The starting design was a nanobody that sat uncertainly on its target, a TIGR02301 family protein, with no placement reliable enough to read contacts from.

Target sequence: MMARLWKSLALAAMLAGLCAPAQAIDPLYQRQLERLAEIMGSLYFLQPLCTGPGEDWRAQMEELLTLDQPDDDRRQRLAGAFNQGYTAYARFHRACTPTAREALRRLLAEAEKTAREIHTRYAE

Starting nanobody: QVQLQESGGGLVQAGGSLRLSCATSTHNISRYVMAWFRQAPGKEREFVAVLSADGGRTDYANSVKNRFTISRDNAKNTVYLQMNSLKPEDTAVYYCAAIFGAFSTTNPSSFDNWGQGTQVTVSS

Structure prediction before any mutation:
């Protein structure tokens, strides 16, 4: 029941925009979704570095794209955000320092908060 | 940053084939999203093909699907574009591009490393 709420919202938004240009209107949650994608990219690097095998954040990003079904422009912005989050840590961190561990903890909390905000604010 | 060198461009008759190469001696490309873009005179640079950092996922522009193949040889630190069934519309300068990241993108503004380009000319 709950897992499909945003697919229904995305479909309704597309139908409401039928008179709009093809490159049309971002959903109201697009900025928050880009932040979530960025966090997932950072977690994709940090979590294996600090805790070993865990959540597959690249697979979670693929599932997000499958459920949201963005147009090409939105998909590319979301993918870019994921890569920015990954690069922010991967270029400069070689080991799980105390700073990297704190970033991991903070980003996990922010990911949960951001996902809840998207679900609560823009779901049925 | 990453210094990319394209080679293999030239003049070819319509229906022919050409193989472009993109190599670097400055970085290991195995952690980079690698892509080919092209630019015809008076046109914007357009996406051609992309290969994910792990090498398992590819995507192509619709205009080149089933004719072009992107691949990589990690031992030679080289990315290839095999171009078959060439058409005059494929005439362009072809650019190799790279971004340090884990998730493929087709947006040229997401890439921060570019080669100098190689000319491909397809005569009818």
């Amino acid at each position: 029941m709950m897992a499909r709420l945003w697919k229904s919202l995305a479909l309704a938004a597309m139908l409401a925009g039928l008179c709009a240009p093809a490159q049309a209107i971002d959903p109201l949650y697009q900025r928050q979704l880009e932040r979530l994608a960025e966090i997932m990219g950072s977690l994709y690097f940090l979590q294996p570095l600090c805790t070993g095998p865990g959540e597959d954040w690249r697979a979670q990003m693929e599932e997000l794209l499958t459920l949201d079904q963005p147009d090409d422009d939105r998909r590319q912005r979301l993918a870019g955000a994921f890569n920015q989050g990954y690069t922010a840590y991967a270029r400069f961190h070689r080991a799980c320092t105390p700073t990297a561990r704190e970033a991991l903890r903070r980003l996990l909390a922010e990911a949960e908060k951001t996902a809840r905000e998207i679900h609560t604010r823009y779901a049925e | 940053q990453v210094q990319l060198q394209e080679s293999g461009g030239g003049l070819v008759q319509a229906g022919g084939s050409l193989r472009l190469s993109c190599a670097t001696s400055t970085h290991n490309i195995s952690r980079y999203v690698m892509a080919w873009f092209r630019q015809a005179p008076g046109k914007e640079r357009e996406f051609v093909a992309v290969l994910s950092a792990d090498g398992g996922r590819t995507d192509y522009a619709n205009s080149v699907k089933n004719r072009f193949t992107i691949s990589r040889d990690n031992a030679k630190n080289t990315v290839y574009l095999q171009m078959n069934s060439l058409k005059p519309e494929d005439t362009a300068v072809y650019y190799c591009a790279a971004i340090f990241g884990a998730f493929s993108t087709t947006n040229p503004s997401s890439f921060d490393n570019w080669g100098q380009g190689t000319q491909v000319t397809v005569s009818s």

All the structures here were computed, and every verdict on binding is a prediction from a modelled interface, not a measurement. Residues are numbered sequentially along each chain, not by an antibody scheme. Each mutant was built on the template, meaning the best design up to that point.

## Mutant 1: F100H

In the F100H variant, predicted recognition of the target was about equal to that of the template. Histidine kept a flat ring in the binder's CDR3 while making it more polar, but neither version found a convincing seat. The starting design remained the template.

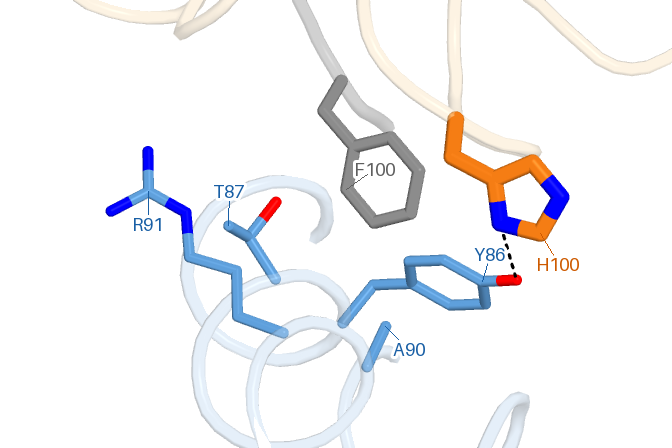
F100H is shown with the old side chain in gray, the new one in orange, and target residues Tyr86, Thr87, Ala90 and Arg91 in blue. In every panel, a dashed line is a polar contact in that particular model; the text goes by what most predictions agree on, which may be fewer bonds.

## Mutant 2: D54L and A102E

After D54L and A102E, affinity was expected to decrease. The binder lost a negative charge in CDR2 and gained one in CDR3. Its placement was uncertain before and after, so no contact explained the loss, and both mutations were dropped.

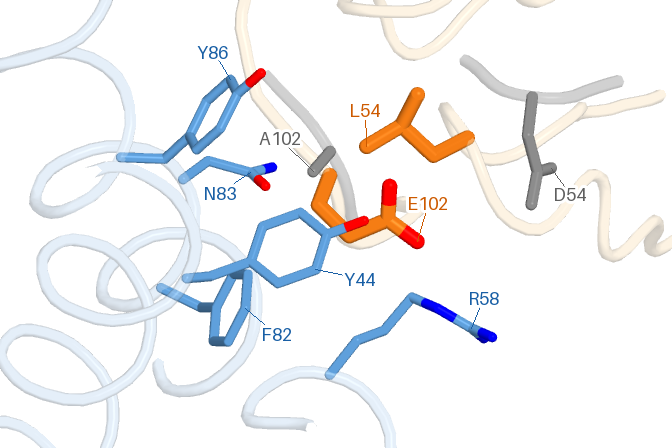
A102E and D54L are shown with target Tyr44, Arg58, Phe82, Asn83 and Tyr86.

## Mutant 3: F103I

With F103I, the computed affinity stayed roughly where it was. Exchanging an aromatic ring in CDR3 for a branched aliphatic side chain left the complex as poorly defined as before, and the template was unchanged.

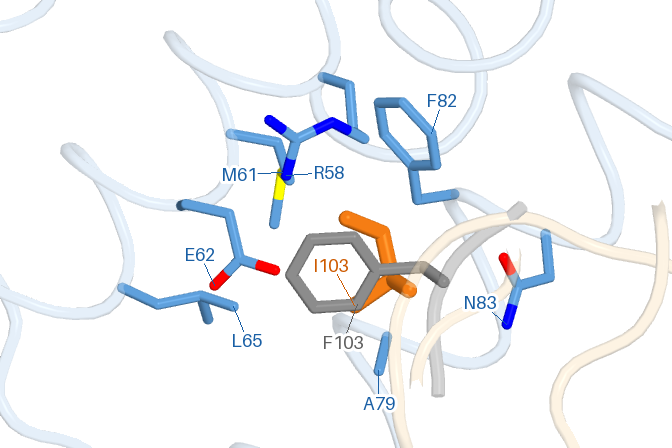
F103I is shown with target residues including Arg58, Met61, Glu62, Ala79 and Phe82.

## Mutant 4: G101F, A102S and F103E

Together, G101F, A102S and F103E pushed predicted binding downward. They put a ring where CDR3 had a flexible glycine and made the next two residues polar. No dependable arrangement emerged, so the cause was unclear, and the set was discarded.

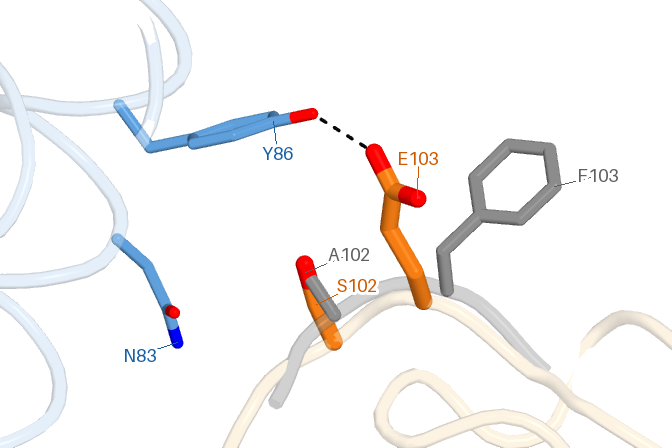
F103E and A102S are shown with target Asn83 and Tyr86, the old binder superposed on the new pose.

## Mutant 5: A102S

Once the binder acquired A102S alone, the complex was predicted to be less stable. Serine adds only a hydroxyl to alanine, which suggested that polarity was unwelcome here, though there were no trustworthy contacts to confirm it. Alanine stayed.

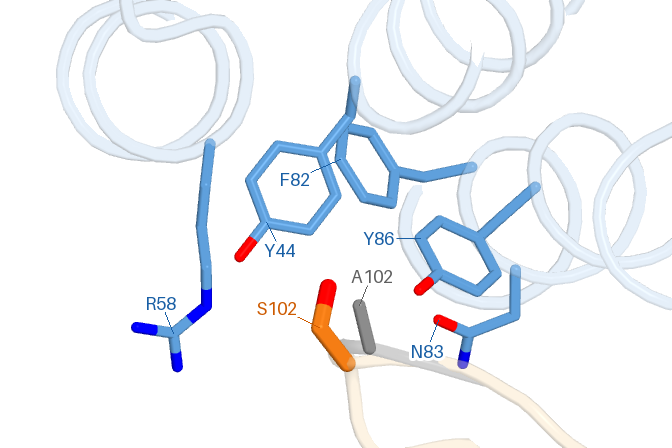
A102S is shown with target Tyr44, Arg58, Phe82, Asn83 and Tyr86.

## Mutant 6: G101Y, F103W and D112E

In the variant with G101Y, F103W and D112E, modelled recognition was poorer than in the template. CDR3 gained aromatic bulk and a longer acidic side chain without settling onto the target. The three effects could not be separated, and none of the mutations was kept.

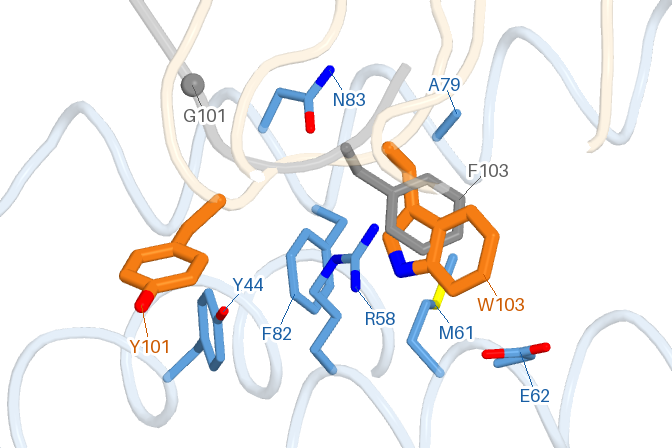
F103W and G101Y are shown with target residues including Tyr44, Arg58, Met61 and Phe82.

## Mutant 7: G101F

Following G101F alone, affinity was expected to drop. The binder still lacked a clear position, but this time the loss belonged to a single mutation. Perhaps the loop needed glycine's small size or its unusual backbone freedom. The starting design was still the template.

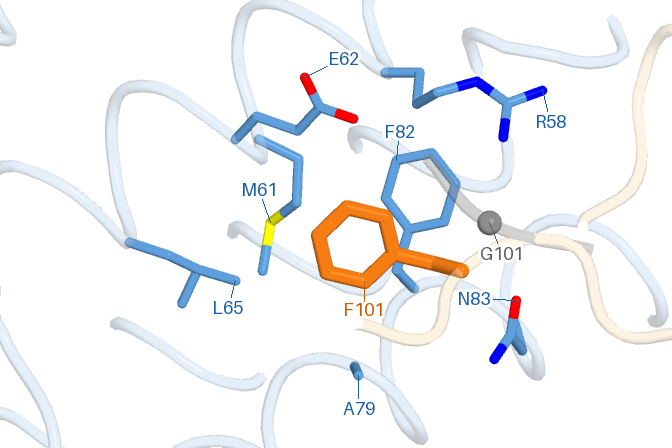
G101F is shown with target residues including Met61, Glu62, Phe82 and Asn83, the old binder superposed on the new pose.

## Mutant 8: F100L and A102V

With F100L and A102V, predicted affinity rose, and the binder took up a defined position against the target's helices. Its Leu100 lay against target Tyr86, Thr87, Ala90 and Arg91, with a backbone hydrogen bond to Thr87. Its Val102 nestled among target Tyr44, Arg58, Phe82 and Tyr86, with a backbone hydrogen bond to Asn83.

Valine plausibly filled this largely aromatic hollow better than alanine, which would also fit the poor showing of the serine and glutamate variants. Neither mutation was tested alone, however, so the credit went to the pair. This became the template.

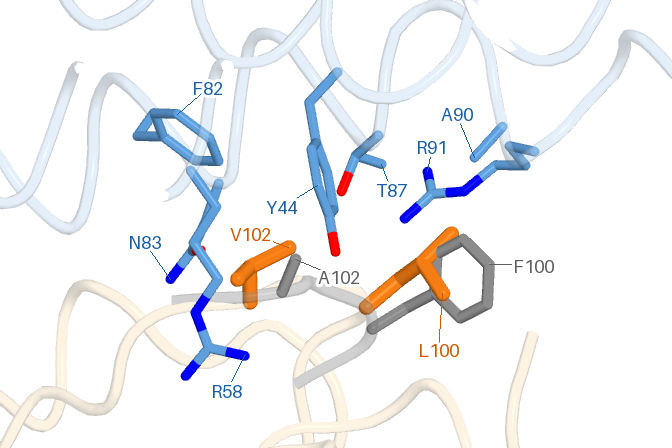
A102V and F100L are shown with target residues including Tyr44, Phe82, Asn83, Thr87 and Arg91.

## Mutant 9: D54L, R57K and G101S

D54L, R57K and G101S drove computed binding sharply downward, and the defined placement was lost. In the template, binder Asp54 formed a salt bridge with target Arg58, while binder Arg57 paired with target Glu62 despite lying near the like charge of Arg58. Binder Gly101 just grazed target Asn83, Tyr86 and Thr87. Leucine could not keep the first bridge, and serine may have crowded the loop against the helix. All three mutations were rejected.

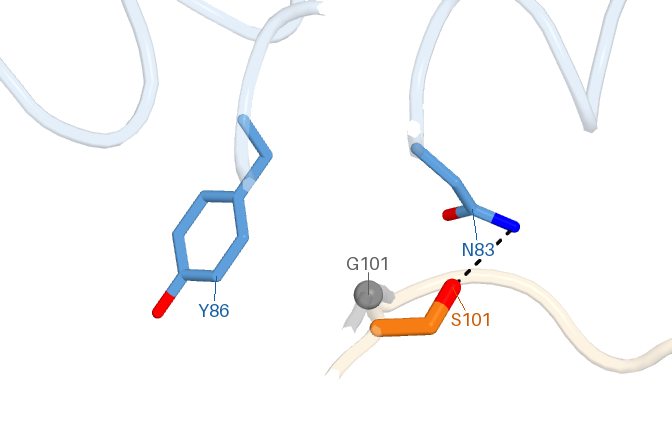
G101S is shown with target Asn83 and Tyr86.

## Mutant 10: T105V

When the binder acquired T105V, the modelled complex became more stable. Threonine had hydrogen-bonded to target Gln76, whereas valine, nearly the same shape with a methyl for the hydroxyl, rested on target Ala79. That nonpolar contact apparently mattered more than the hydrogen bond, even though binder Leu100 slipped away from target Ala90. Val105 joined the template.

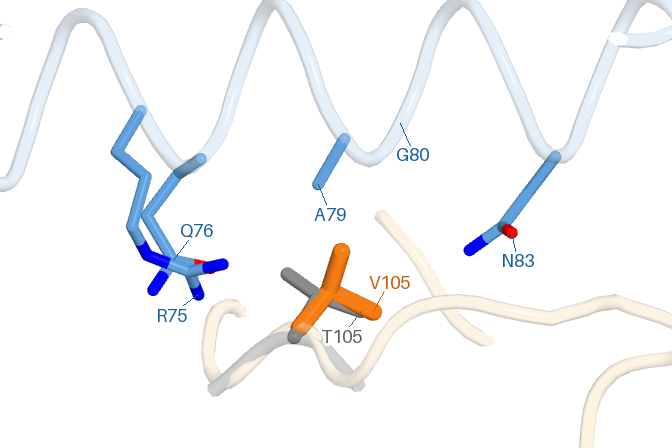
T105V is shown with target Arg75, Gln76, Ala79, Gly80 and Asn83.

## Mutant 11: G101E, F103Y and T106S

In the variant carrying G101E, F103Y and T106S, predicted recognition was far poorer, and no reliable docking remained. Binder Phe103 had been lodged among target Arg58, Met61, Glu62, Ala79 and Phe82, and binder Thr106 had both leaned on and hydrogen-bonded to target Gln76. The mutant added a hydroxyl to the first, removed a methyl from the second, and put a charge where Gly101 had skimmed the helix. Any of these could have contributed, and the template stood.

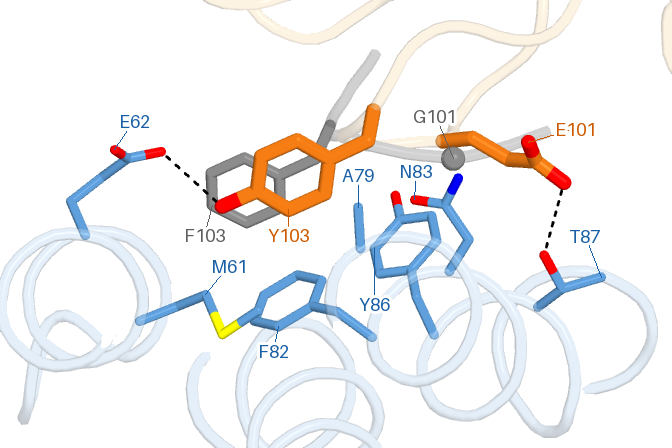
F103Y and G101E are shown with target residues including Met61, Glu62, Phe82, Asn83 and Tyr86.

## Mutant 12: S104D

After S104D, affinity was expected to decrease steeply. Binder Ser104 had made a backbone hydrogen bond to target Arg75. Aspartate formed a salt bridge with that arginine and touched target Ala79, but the binder shifted. Although its Phe103 now reached target Leu65, its Asp54 and Val102 both lost target Arg58, and its Val105 left Ala79. The new charge pair seemingly cost more than it returned, so serine stayed.

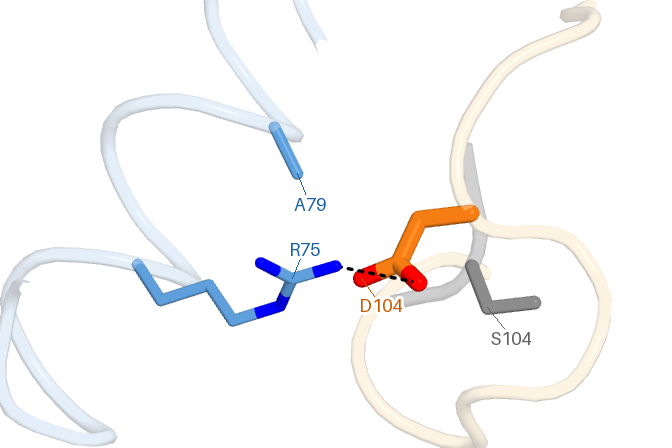
S104D is shown with target Arg75 and Ala79.

## Mutant 13: V105N

With V105N, the computed affinity fell. Asparagine gave up valine's contact with target Ala79 for a hydrogen bond to the backbone of target Gln76. As with threonine, a polar residue did less well here, perhaps because its bond hardly repaid the cost of shedding water. Valine was retained.

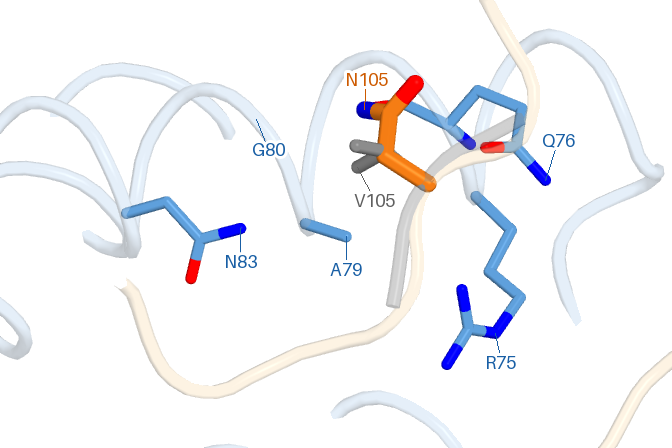
V105N is shown with target Arg75, Gln76, Ala79, Gly80 and Asn83.

## Mutant 14: L100F and F103W

Taken together, L100F and F103W moved predicted binding downward. Both larger residues kept their backbone hydrogen bonds and reached further, Phe100 to target Ala90 and Arg91, and Trp103 to target Leu65. Meanwhile, binder Val102 lost target Arg58, binder Thr106 no longer packed against target Gln76, and the salt bridge from binder Asp112 to target Arg91 broke. The extra bulk probably disturbed the rest of the loop, and neither mutation was kept.

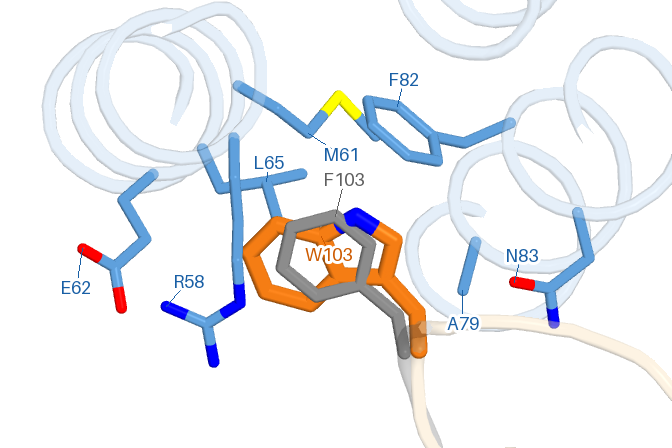
F103W is shown with target residues including Arg58, Met61, Glu62, Leu65 and Phe82.

## Mutant 15: G101E, N107R and D112P

Once the binder took on G101E, N107R and D112P, the complex was predicted to be far less stable, and its geometry became uncertain. Proline could not replace the salt bridge from binder Asp112 to target Arg91, and glutamate again displaced Gly101. Binder Asn107 had only brushed target Gln76, so the arginine's effect was harder to judge. No single culprit could be named, and the template was unchanged.

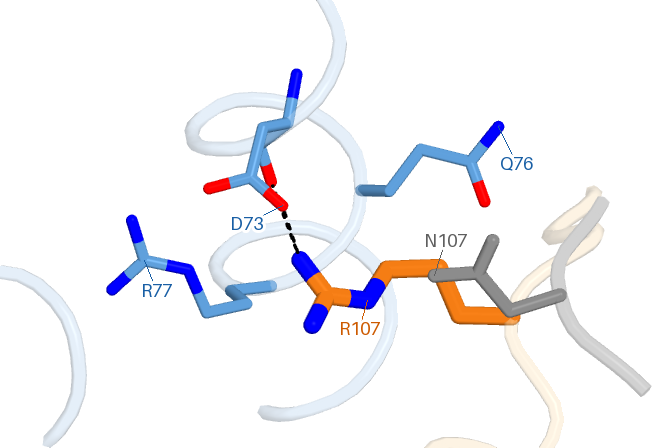
N107R is shown with target Asp73, Gln76 and Arg77.

## Mutant 16: M34N, I99L and P108E

In the variant with M34N, I99L and P108E, modelled recognition improved over the template. None of the three old residues had held a lasting contact with the target. Leu99 now rested against target Asn83, while Asn34 in CDR1 and Glu108 in CDR3 still made none. Binder Leu100 also regained target Ala90, although binder Arg57 came near the like charge of target Arg75.

Leucine's different branching offered the most visible explanation, but the other two mutations could have acted through loop shape. All three entered the template.

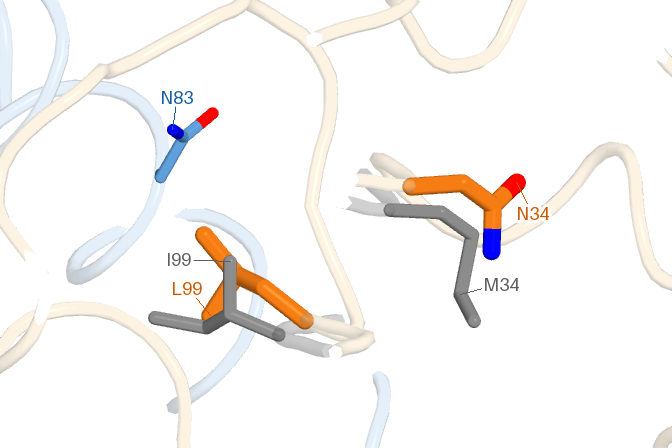
I99L and M34N are shown with target Asn83.

## Mutant 17: L99Y and F103Y

Following L99Y and F103Y, affinity was expected to fall a long way. Binder Tyr99 exchanged packing against target Asn83 for a hydrogen bond to it. Binder Tyr103 gained a hydrogen bond to target Glu62 but lost contact with target Arg58, and binder Ser104 lost its backbone bond to target Arg75. The new polar bonds seemed a poor trade for the earlier fit, and both mutations were dropped.

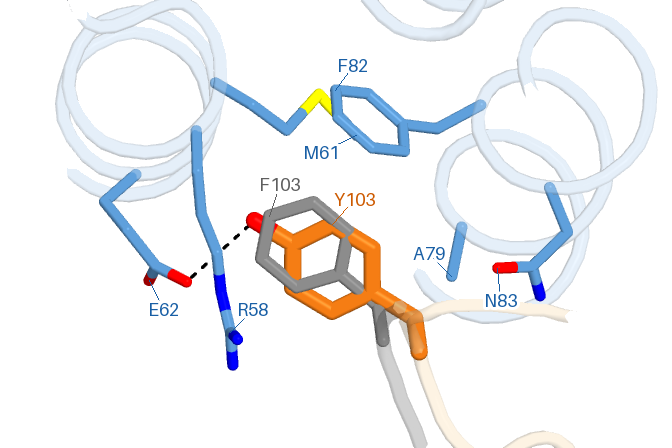
F103Y is shown with target Arg58, Met61, Glu62, Ala79, Phe82 and Asn83.

## Mutant 18: G101S and V105A

With G101S and V105A, predicted affinity fell heavily, and the binder no longer had a definite seat. Alanine trimmed the side chain that had covered target Ala79, while serine added one where glycine had passed close to target Asn83, Tyr86 and Thr87. Either could have unsettled the loop, and neither was kept.

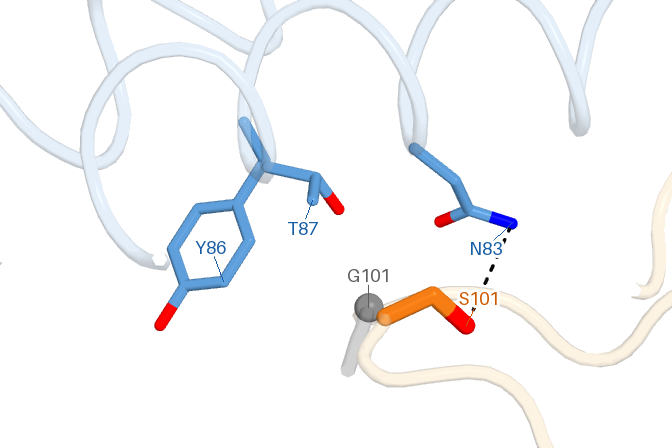
G101S is shown with target Asn83, Tyr86 and Thr87.

## The resulting design

The best design was mutant 16, carrying M34N, I99L, F100L, A102V, T105V and P108E. It was predicted to bind far better than the start, through a confidently modelled interface.

Final nanobody: QVQLQESGGGLVQAGGSLRLSCATSTHNISRYVNAWFRQAPGKEREFVAVLSADGGRTDYANSVKNRFTISRDNAKNTVYLQMNSLKPEDTAVYYCAALLGVFSVTNESSFDNWGQGTQVTVSS

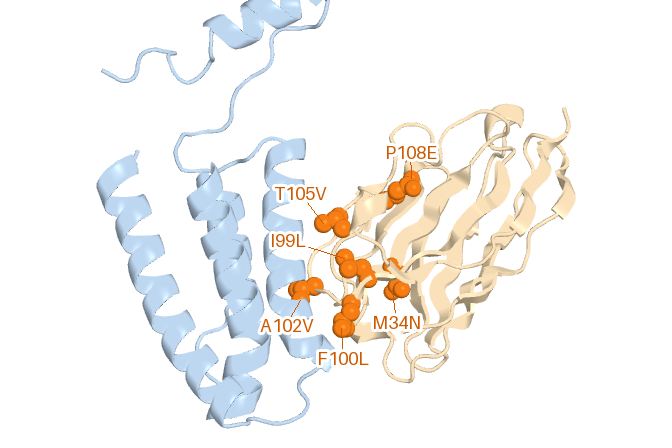
The whole final complex is shown with the target in pale blue, the binder in pale orange, and side chains that differ from the start as orange spheres.

## What the target wanted

The predictions favored a CDR3 that laid moderately sized nonpolar side chains along the target's helices. Binder Leu99 met target Asn83, Leu100 covered target Tyr86, Ala90 and Arg91, and Val102 occupied the hollow by target Tyr44, Phe82 and Tyr86. Binder Phe103 sat by target Met61 and Phe82, and Val105 on target Ala79. Of the adopted mutations, only T105V was shown to help by itself.

Polar contacts framed this core. The loop made backbone hydrogen bonds to target Arg75, Gln76, Asn83 and Thr87, and the side chain of binder Thr106 also engaged Gln76. The binder's acidic Asp54 and Asp112 paired with target Arg58 and Arg91, respectively. Binder Arg31 and Arg57 remained near target Arg94 and Arg75, possible repulsions whose removal was never tested.

The predictions went against every mutant that replaced binder Gly101, although most carried other mutations too. They also disfavored polar residues at binder positions 102 and 105, aspartate at 104, and combinations with tyrosine or tryptophan at 103. On the whole they favored keeping the glycine, the two flanking aspartates and a snug nonpolar fit, and avoiding added bulk or polar bonds that came at the expense of that fit.